Designing a minibinder against a bacterial DUF4935 protein

The target was a bacterial protein containing DUF4935, a domain of unknown function, and the sequence used may represent just one domain of it.

Target sequence: MQKENPVLFIDTCSILDIINSLHMSSLSEKYAISALELSKLHGSDIWLTTSQNVREEWSDNIDSVIATMDREASKVDRNVSSMLQVSNILLNASYSMPQKISSLNVSTHIRALSENVLNTCLLLERKDEHTLRAMQRVRKNEAPARKGKPEPKDCEIVECFLELGQELRNSGFTQKLIFFTANKDDFGTNRELKQPLDTQFLAINAELINNIDHVLAIARGQA

The binder was a 64-residue helical miniprotein with this starting sequence: SPDWFIYFIKVFGLNLDDDKEAAIKKLEIFKKAIKKEKKSATPEQKKELEKLEKEIEKKIKELE

Computed backbone of the complex, before any changes:
Amino acid sequence: MQKENPVLFIDTCSILDIINSLHMSSLSEKYAISALELSKLHGSDIWLTTSQNVREEWSDNIDSVIATMDREASKVDRNVSSMLQVSNILLNASYSMPQKISSLNVSTHIRALSENVLNTCLLLERKDEHTLRAMQRVRKNEAPARKGKPEPKDCEIVECFLELGQELRNSGFTQKLIFFTANKDDFGTNRELKQPLDTQFLAINAELINNIDHVLAIARGQA
Amino acid sequence: SPDWFIYFIKVFGLNLDDDKEAAIKKLEIFKKAIKKEKKSATPEQKKELEKLEKEIEKKIKELE
């Protein structure tokens, strides 16, 4: 008998955070490693899914996200150089920087890791009905849309997830169904989903998770 | 019950991206999972799973 694995739907920001985690202090420095570990569990312990919309958004943003990381690496090199220059004068010393971070080409490797995680995910096809329902959310200011912040792409992504979840439950799926996003501002948290997502997730017995280590624990049967 | 898994393969196993290597990996994972699901399937479910298995094998050959 096939073990019934949890199904995880991964939002765009959760993929891009593989790169962002290298320079944003709000993210765990181990995020990228956790993402790699998660991808290895696909098929055996958890089903990783996403949508064509997420892949397209990743493609649209990845160059900009990498460029930001490269600029931050250069800032680190300049800051360290400046601190060493001043410290050498004050301490009558000759410390030097052993290796510039900007010269390590980390961006090439981390870009490849994020793409590999994305390519591991099973892709949901875009449907016109998801776009139409997303526009209704925007017009009604229903999460992830709100007044002054329409978020049509996020609205379309969540419609895709809600349809997947409903069809899985209708077909007898009983394991955990998880929407994985870092975007608390638009979606909320597991304990307090933005309306009407609270009712909609409850209807399909879905969870929102913001923390990758929590997802790993579920995949490993520890949560 | 294999019914949700049959749905799951139909949704994801026939909608593959342009990267041939990634597509083959996804299809191989589904093929392995189908073999396991057939062990607990009713005769009707097994027939459907075998049909899907054949379609997956055909797609792998087309991508190679």

The site on the target combined strand residues, including Val7, Trp47, Thr49 and Leu122 to Leu124, with a helical stretch carrying Leu164, Glu167, Leu168 and Ser171. Glu4, Arg55 and Glu125 added charges nearby. The binder faced it with its first two helices and the loop between them. Nothing here was measured in an experiment; all structures and binding effects are computational predictions. Each design was made from, and compared with, the best one so far, called the template.

The first design carried D17H, in the binder's loop, where Asp17 had formed a salt bridge with the target's Arg55. The mutation was predicted to enhance affinity, and this design became the template. His17 hydrogen-bonded to Arg55 through its backbone, packed against the target's Leu123 and Glu125, and made a hydrogen bond to Glu125. The binder's Asp18 took over the salt bridge. The ring probably added useful surface while its neighbor preserved the charge pair.

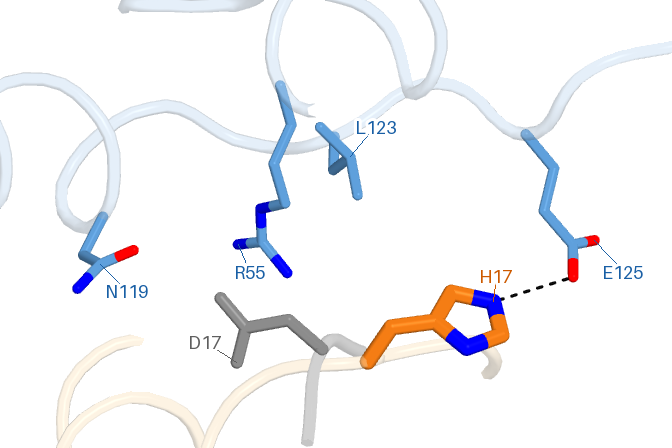
D17H with the target's Arg55, Asn119, Leu123 and Glu125, showing the old side chain in gray, the new one in orange and target residues in blue. Only one of the repeated predictions is pictured each time, with dashes for its possible hydrogen bonds; the description keeps to bonds found in a majority of the models.

Next came D18G, which removed that same aspartate and its salt bridge to Arg55. In the model, this seemed favorable to binding, and it was carried forward. Gly18 only grazed the target's Arg55 and Asn119, and His17 stopped packing on Glu125, but the binder's Lys26 no longer sat near the like charge of Arg55. Glycine may have let the loop settle more comfortably. The salt bridge was evidently dispensable.

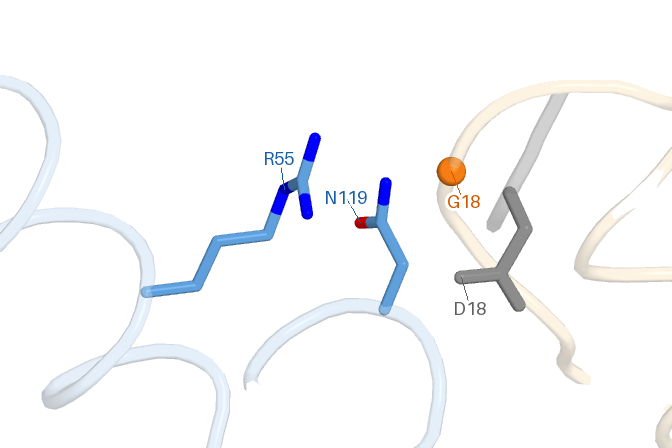
D18G with the target's Arg55 and Asn119.

The following design combined D3G, F8L and P43D. In the first helix, Asp3 had brushed the target's Ser171, and Phe8 had lain against its Val7, Trp47, Thr49 and Leu122. Pro43, in the third helix, had no lasting contact. Following these mutations, the predicted complex was much less stable, and the template stayed. Leu8 reached only Trp47 and Leu122, Gly3 still brushed Ser171, and Asp43 stayed clear of the target. Leucine may have fitted poorly, or glycine may have weakened the helix, but the effects could not be separated.

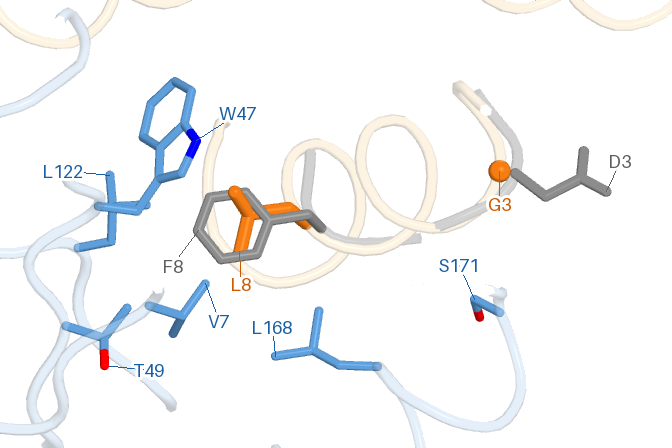
F8L and D3G with the target's Val7, Trp47, Thr49, Leu122, Leu168 and Ser171.

F12K replaced a first-helix phenylalanine that rested on the target's Thr49, Leu122, Leu123, Leu124 and Leu164. The modelled interface was plausibly far less stable, and the mutation was dropped. Lys12 kept contact with Leu124 and Leu164 and formed a salt bridge with Glu167, but it left the rest of the patch and approached the target's Lys127. A new ion pair was probably poor compensation for uncovering hydrophobic surface and bringing positive charges together.

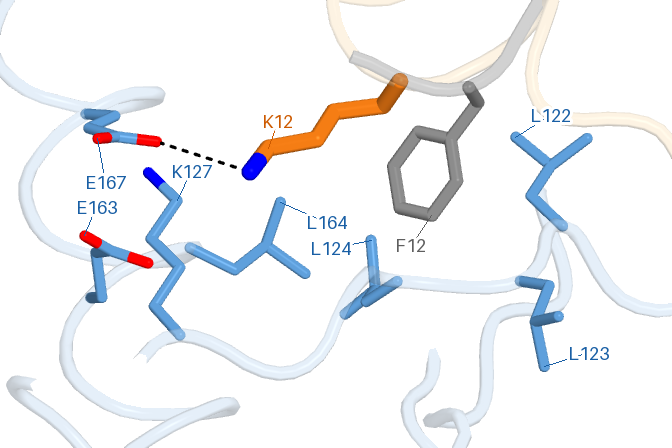
F12K with the target's Leu122, Leu123, Leu124, Lys127, Leu164 and Glu167.

N15L changed a loop asparagine that packed against the target's Glu125. The variant was predicted to lower affinity sharply and was set aside. Leu15 made only glancing contact with Leu123 and Glu125. Farther away, the binder's Trp4 lost its hydrogen bond to the target's Glu4, while Phe5 and Phe8 came away from the target's Trp47 and Val7, respectively. In the starting design, Asn15 had hydrogen-bonded to the backbone of Leu123, so a small polar side chain likely suits this strand edge better.

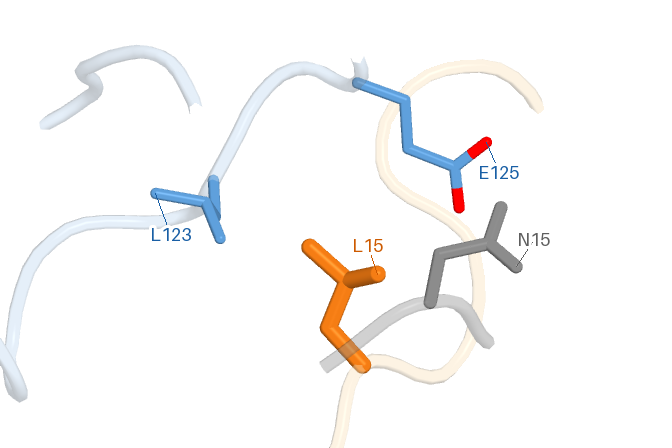
N15L with the target's Leu123 and Glu125.

F5Y, K26I and I29F were then made together. Phe5, in the first helix, and Ile29, in the second, both leaned on the target's Trp47. Lys26, also in the second helix, hydrogen-bonded to the backbone of the target's Asn119 and Cys121 and lay against Thr120 and Leu122. The combination was classed as strongly affinity-reducing in the prediction and was not kept. No reliable binding pose emerged, so there were no new contacts to read. Larger groups may have crowded Trp47, and isoleucine cannot make lysine's hydrogen bonds, but neither explanation was tested alone.

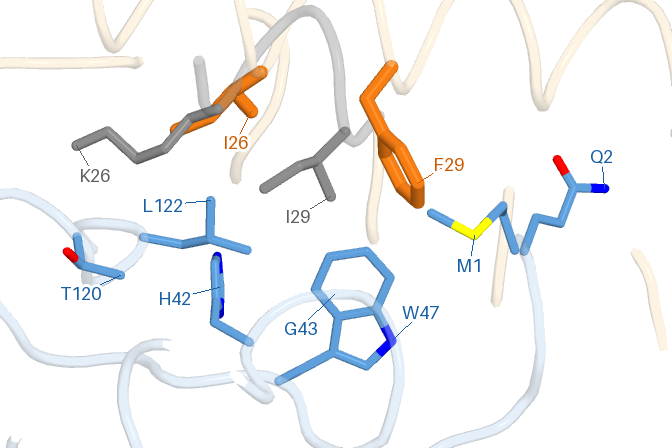
K26I and I29F with the target's His42, Gly43, Trp47, Thr120 and Leu122.

Another design brought together Y7I, H17F and K26R. Tyr7, in the first helix, had covered the target's Glu167 and Leu168, His17 had packed on Leu123, and Lys26 had held the backbone of Asn119 and Cys121. Placed in the template, these mutations appeared unfavorable to predicted binding and were discarded. Ile7 merely grazed Ser171, and Arg26 kept only the bond to Asn119, although Phe17 spread across Arg55, Asn119 and Leu123. The losses may have outweighed that added packing, with no single mutation clearly responsible.

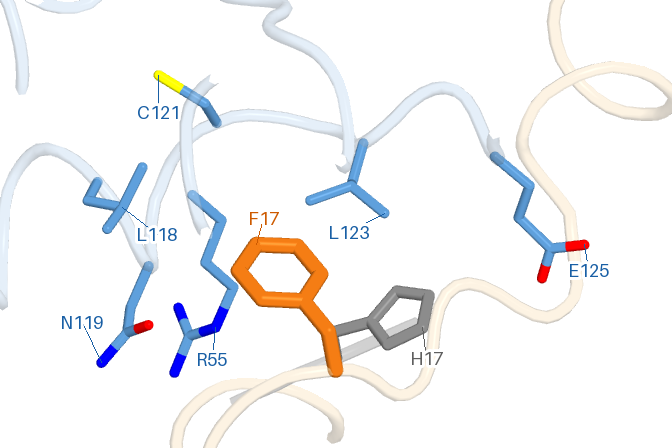
H17F with the target's Arg55, Leu118, Asn119, Cys121, Leu123 and Glu125.

W4K altered the start of the first helix. Trp4 had packed against the target's Glu4, Ser171, Gly172 and Phe173, with a hydrogen bond to Glu4 and another between its own backbone and that of Ser171. After the mutation, the complex was computed to be far less stable, and the template was retained. The variant could not be placed on the target with confidence. Lysine could in principle pair with Glu4, but it lacks the broad, rigid indole that probably anchored this end of the helix.

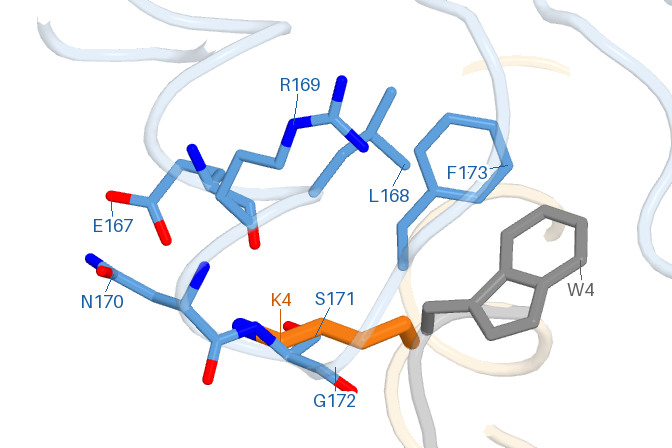
W4K, laid onto the earlier design's pose, with the target's Glu167, Leu168, Ser171, Gly172 and Phe173.

K36L changed a second-helix lysine that had no persistent contact with the target in the template. The predicted interface was plausibly about as stable as before, so the template stood. Leu36 and the binder's Glu37 both touched the target's Gln2, while Trp4 lost its hydrogen bond to Glu4. Packing against a polar residue at the target's terminus probably offered little.

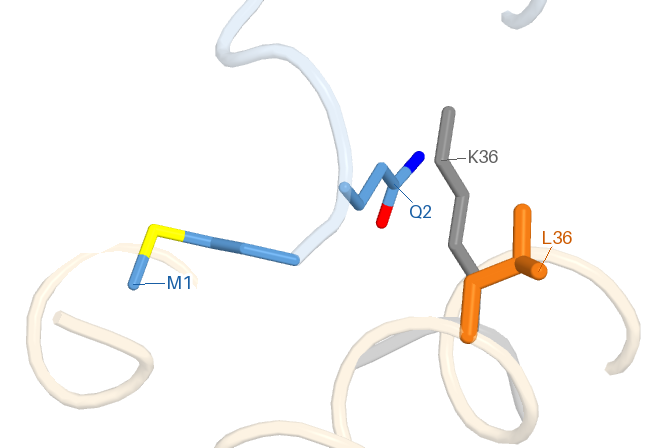
K36L with the target's Met1 and Gln2.

Y7I was then tried alone, removing the ring that lay over the target's Glu167 and Leu168. This variant was predicted to have much lower affinity and was not adopted. Ile7 touched Glu167 and Ser171 but missed Leu168, and Trp4's hydrogen bond to Glu4 disappeared. The shorter, branched side chain apparently could not cover the target helix as tyrosine did. This made Y7I a likely contributor to the earlier combination's decline, although that decline had been milder.

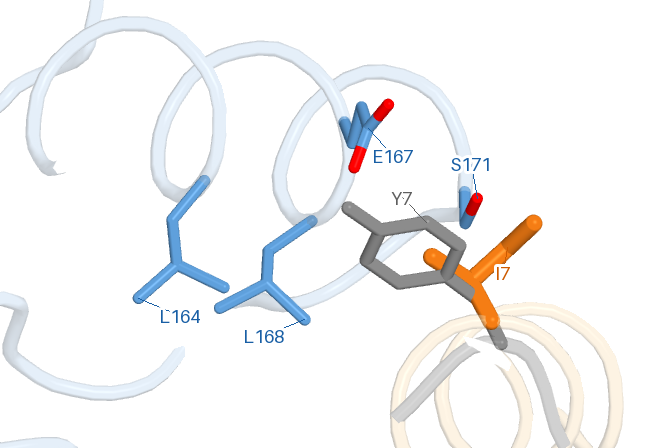
Y7I with the target's Leu164, Glu167, Leu168 and Ser171.

F8Y added a hydroxyl to the binder ring that sat among the target's Val7, Trp47, Thr49 and Leu122. The prediction classed it as strongly affinity-reducing, and it went no further. The model gave no dependable arrangement of the two chains. This largely hydrophobic pocket may have had neither room nor a hydrogen-bonding partner for the hydroxyl.

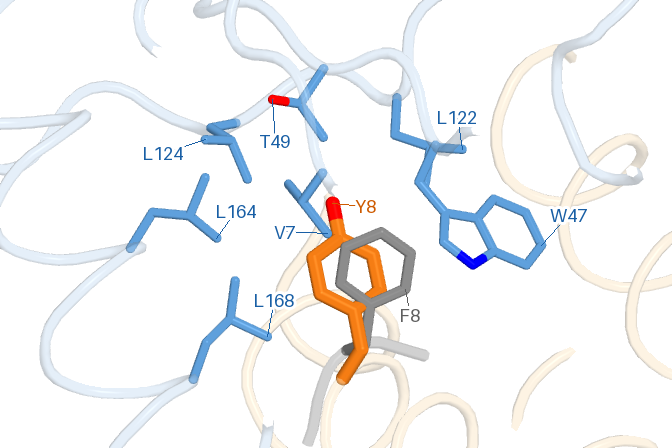
F8Y with the target's Val7, Trp47, Thr49, Leu122, Leu124, Leu164 and Leu168.

K26N shortened the binder side chain that bonded to the backbone of Asn119 and Cys121 and packed on Thr120 and Leu122. It seemed roughly inconsequential for predicted binding, and the template kept its lysine. Asn26 hydrogen-bonded instead to the target's His42 and the backbone of Thr120, still touching Leu122, while a few contacts shifted elsewhere. One set of polar interactions apparently substituted for another, suggesting that a positive charge was not essential here.

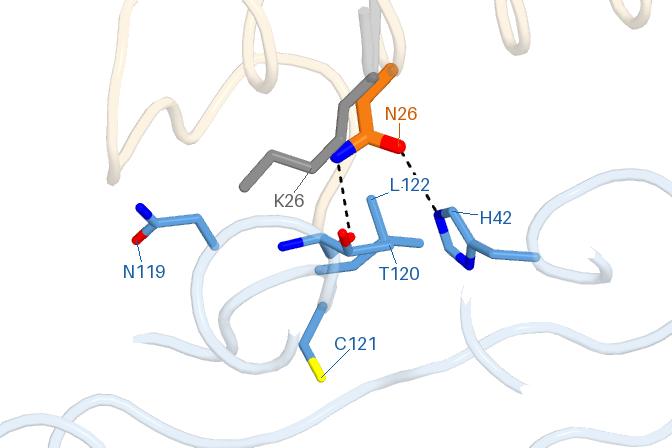
K26N with the target's His42, Asn119, Thr120, Cys121 and Leu122.

F8H put an imidazole in place of the binder's phenyl ring beside the target's Val7, Trp47, Thr49 and Leu122. Following this mutation, the modelled complex was much less stable, and the template was unchanged. Again, no convincing pose was found. Histidine is smaller than phenylalanine, so its polarity was a likelier problem than crowding. Together with tyrosine, it suggested that this pocket tolerates polar groups poorly, even on an aromatic ring.

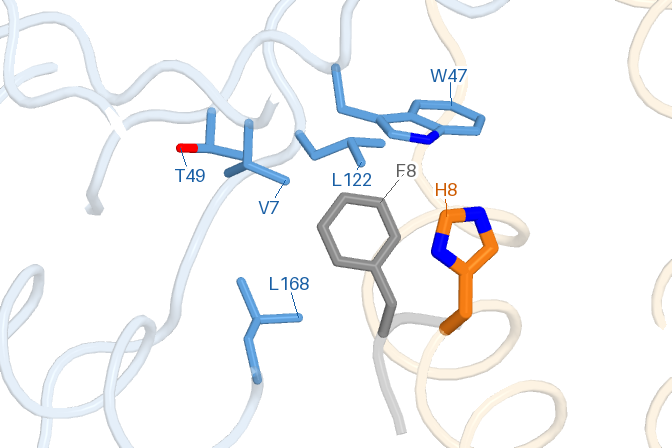
F8H with the target's Val7, Trp47, Thr49, Leu122 and Leu168.

F8M, L14F and A33N were introduced together. Phe8 occupied the same pocket, Leu14 in the loop had no regular contact with the target, and Ala33 in the second helix touched Trp47. The resulting interface was plausibly more stable in the prediction, and this design became the template. Met8 packed on Trp47 and Leu168. Asn33 kept the Trp47 contact and added a hydrogen bond to the backbone of the target's Gly43, while Phe14 stayed off the interface. The binder's Trp4 gained Trp47 and let go of Gly172. Flexible, nonpolar methionine may have adapted to the pocket better than leucine, and the new hydrogen bond may have helped, but the gain belonged to the combination.

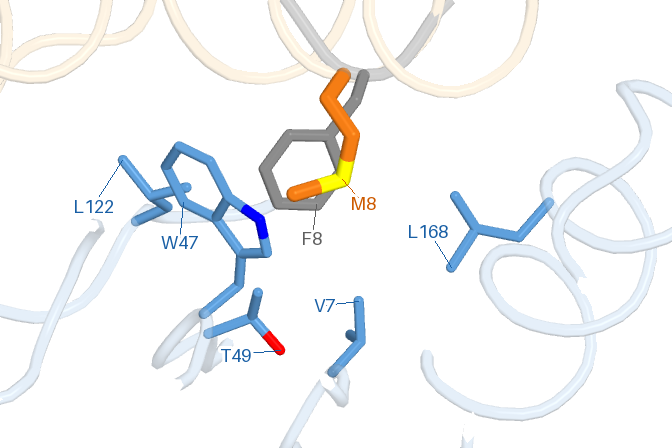
F8M with the target's Val7, Trp47, Thr49, Leu122 and Leu168.

V11K replaced a first-helix valine that packed against the target's Leu124. The variant was predicted to lower affinity greatly and was not kept. Lys11 left Leu124 for a salt bridge with Glu167. The binder's Tyr7 came off Glu167 and Leu168, hydrogen-bonding to Ser171 instead, and Trp4 lost its backbone bond to Ser171. As at position 12, reaching Glu167 with a lysine seemed to cost more in packing than it returned.

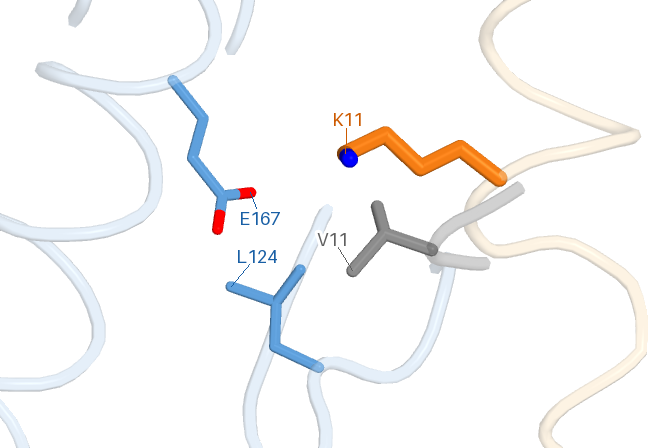
V11K with the target's Leu124 and Glu167.

The best design overall carried F8M, L14F, D17H, D18G and A33N. Its predicted binding was far better than the starting design's, and its interface was modelled with confidence.

Final sequence: SPDWFIYMIKVFGFNLHGDKEAAIKKLEIFKKNIKKEKKSATPEQKKELEKLEKEIEKKIKELE

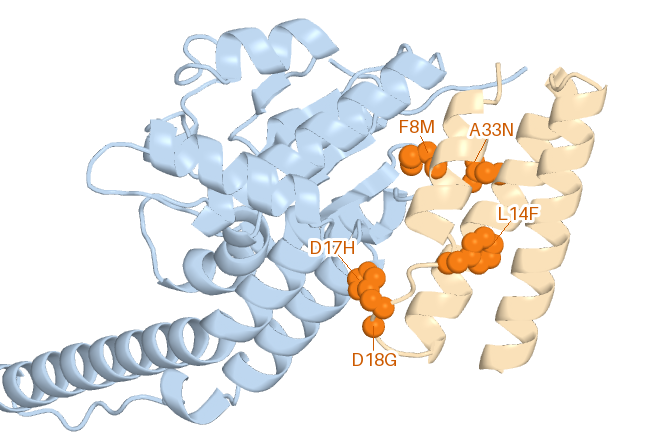
The whole final complex, with the target in pale blue, the binder in pale orange and side chains that differ from the start as orange spheres.

For this target, the predictions favor a hydrophobic face on the binder's first helix. That means tryptophan at position 4 against the target's Glu4, Ser171 and Phe173, tyrosine at 7 over Glu167 and Leu168, valine at 11 against Leu124, and phenylalanine at 12 on the leucine-rich patch. Position 8 appears to need a nonpolar side chain, with both phenylalanine and methionine accommodated. The binder's Phe5, Ile29 and Phe30 complete the packing around the target's Trp47, though none was varied alone.

Around that core, the predictions favor polar residues that can reach the target's backbone: asparagine at 15, histidine at 17, lysine or asparagine at 26, and possibly asparagine at 33. They prefer glycine to aspartate at 18 and show little preference between lysine and leucine at 36. They argue against lysine at 4, 11 or 12, isoleucine at 7, polar rings at 8 and leucine at 15, and more generally against giving up hydrophobic packing to gain a salt bridge.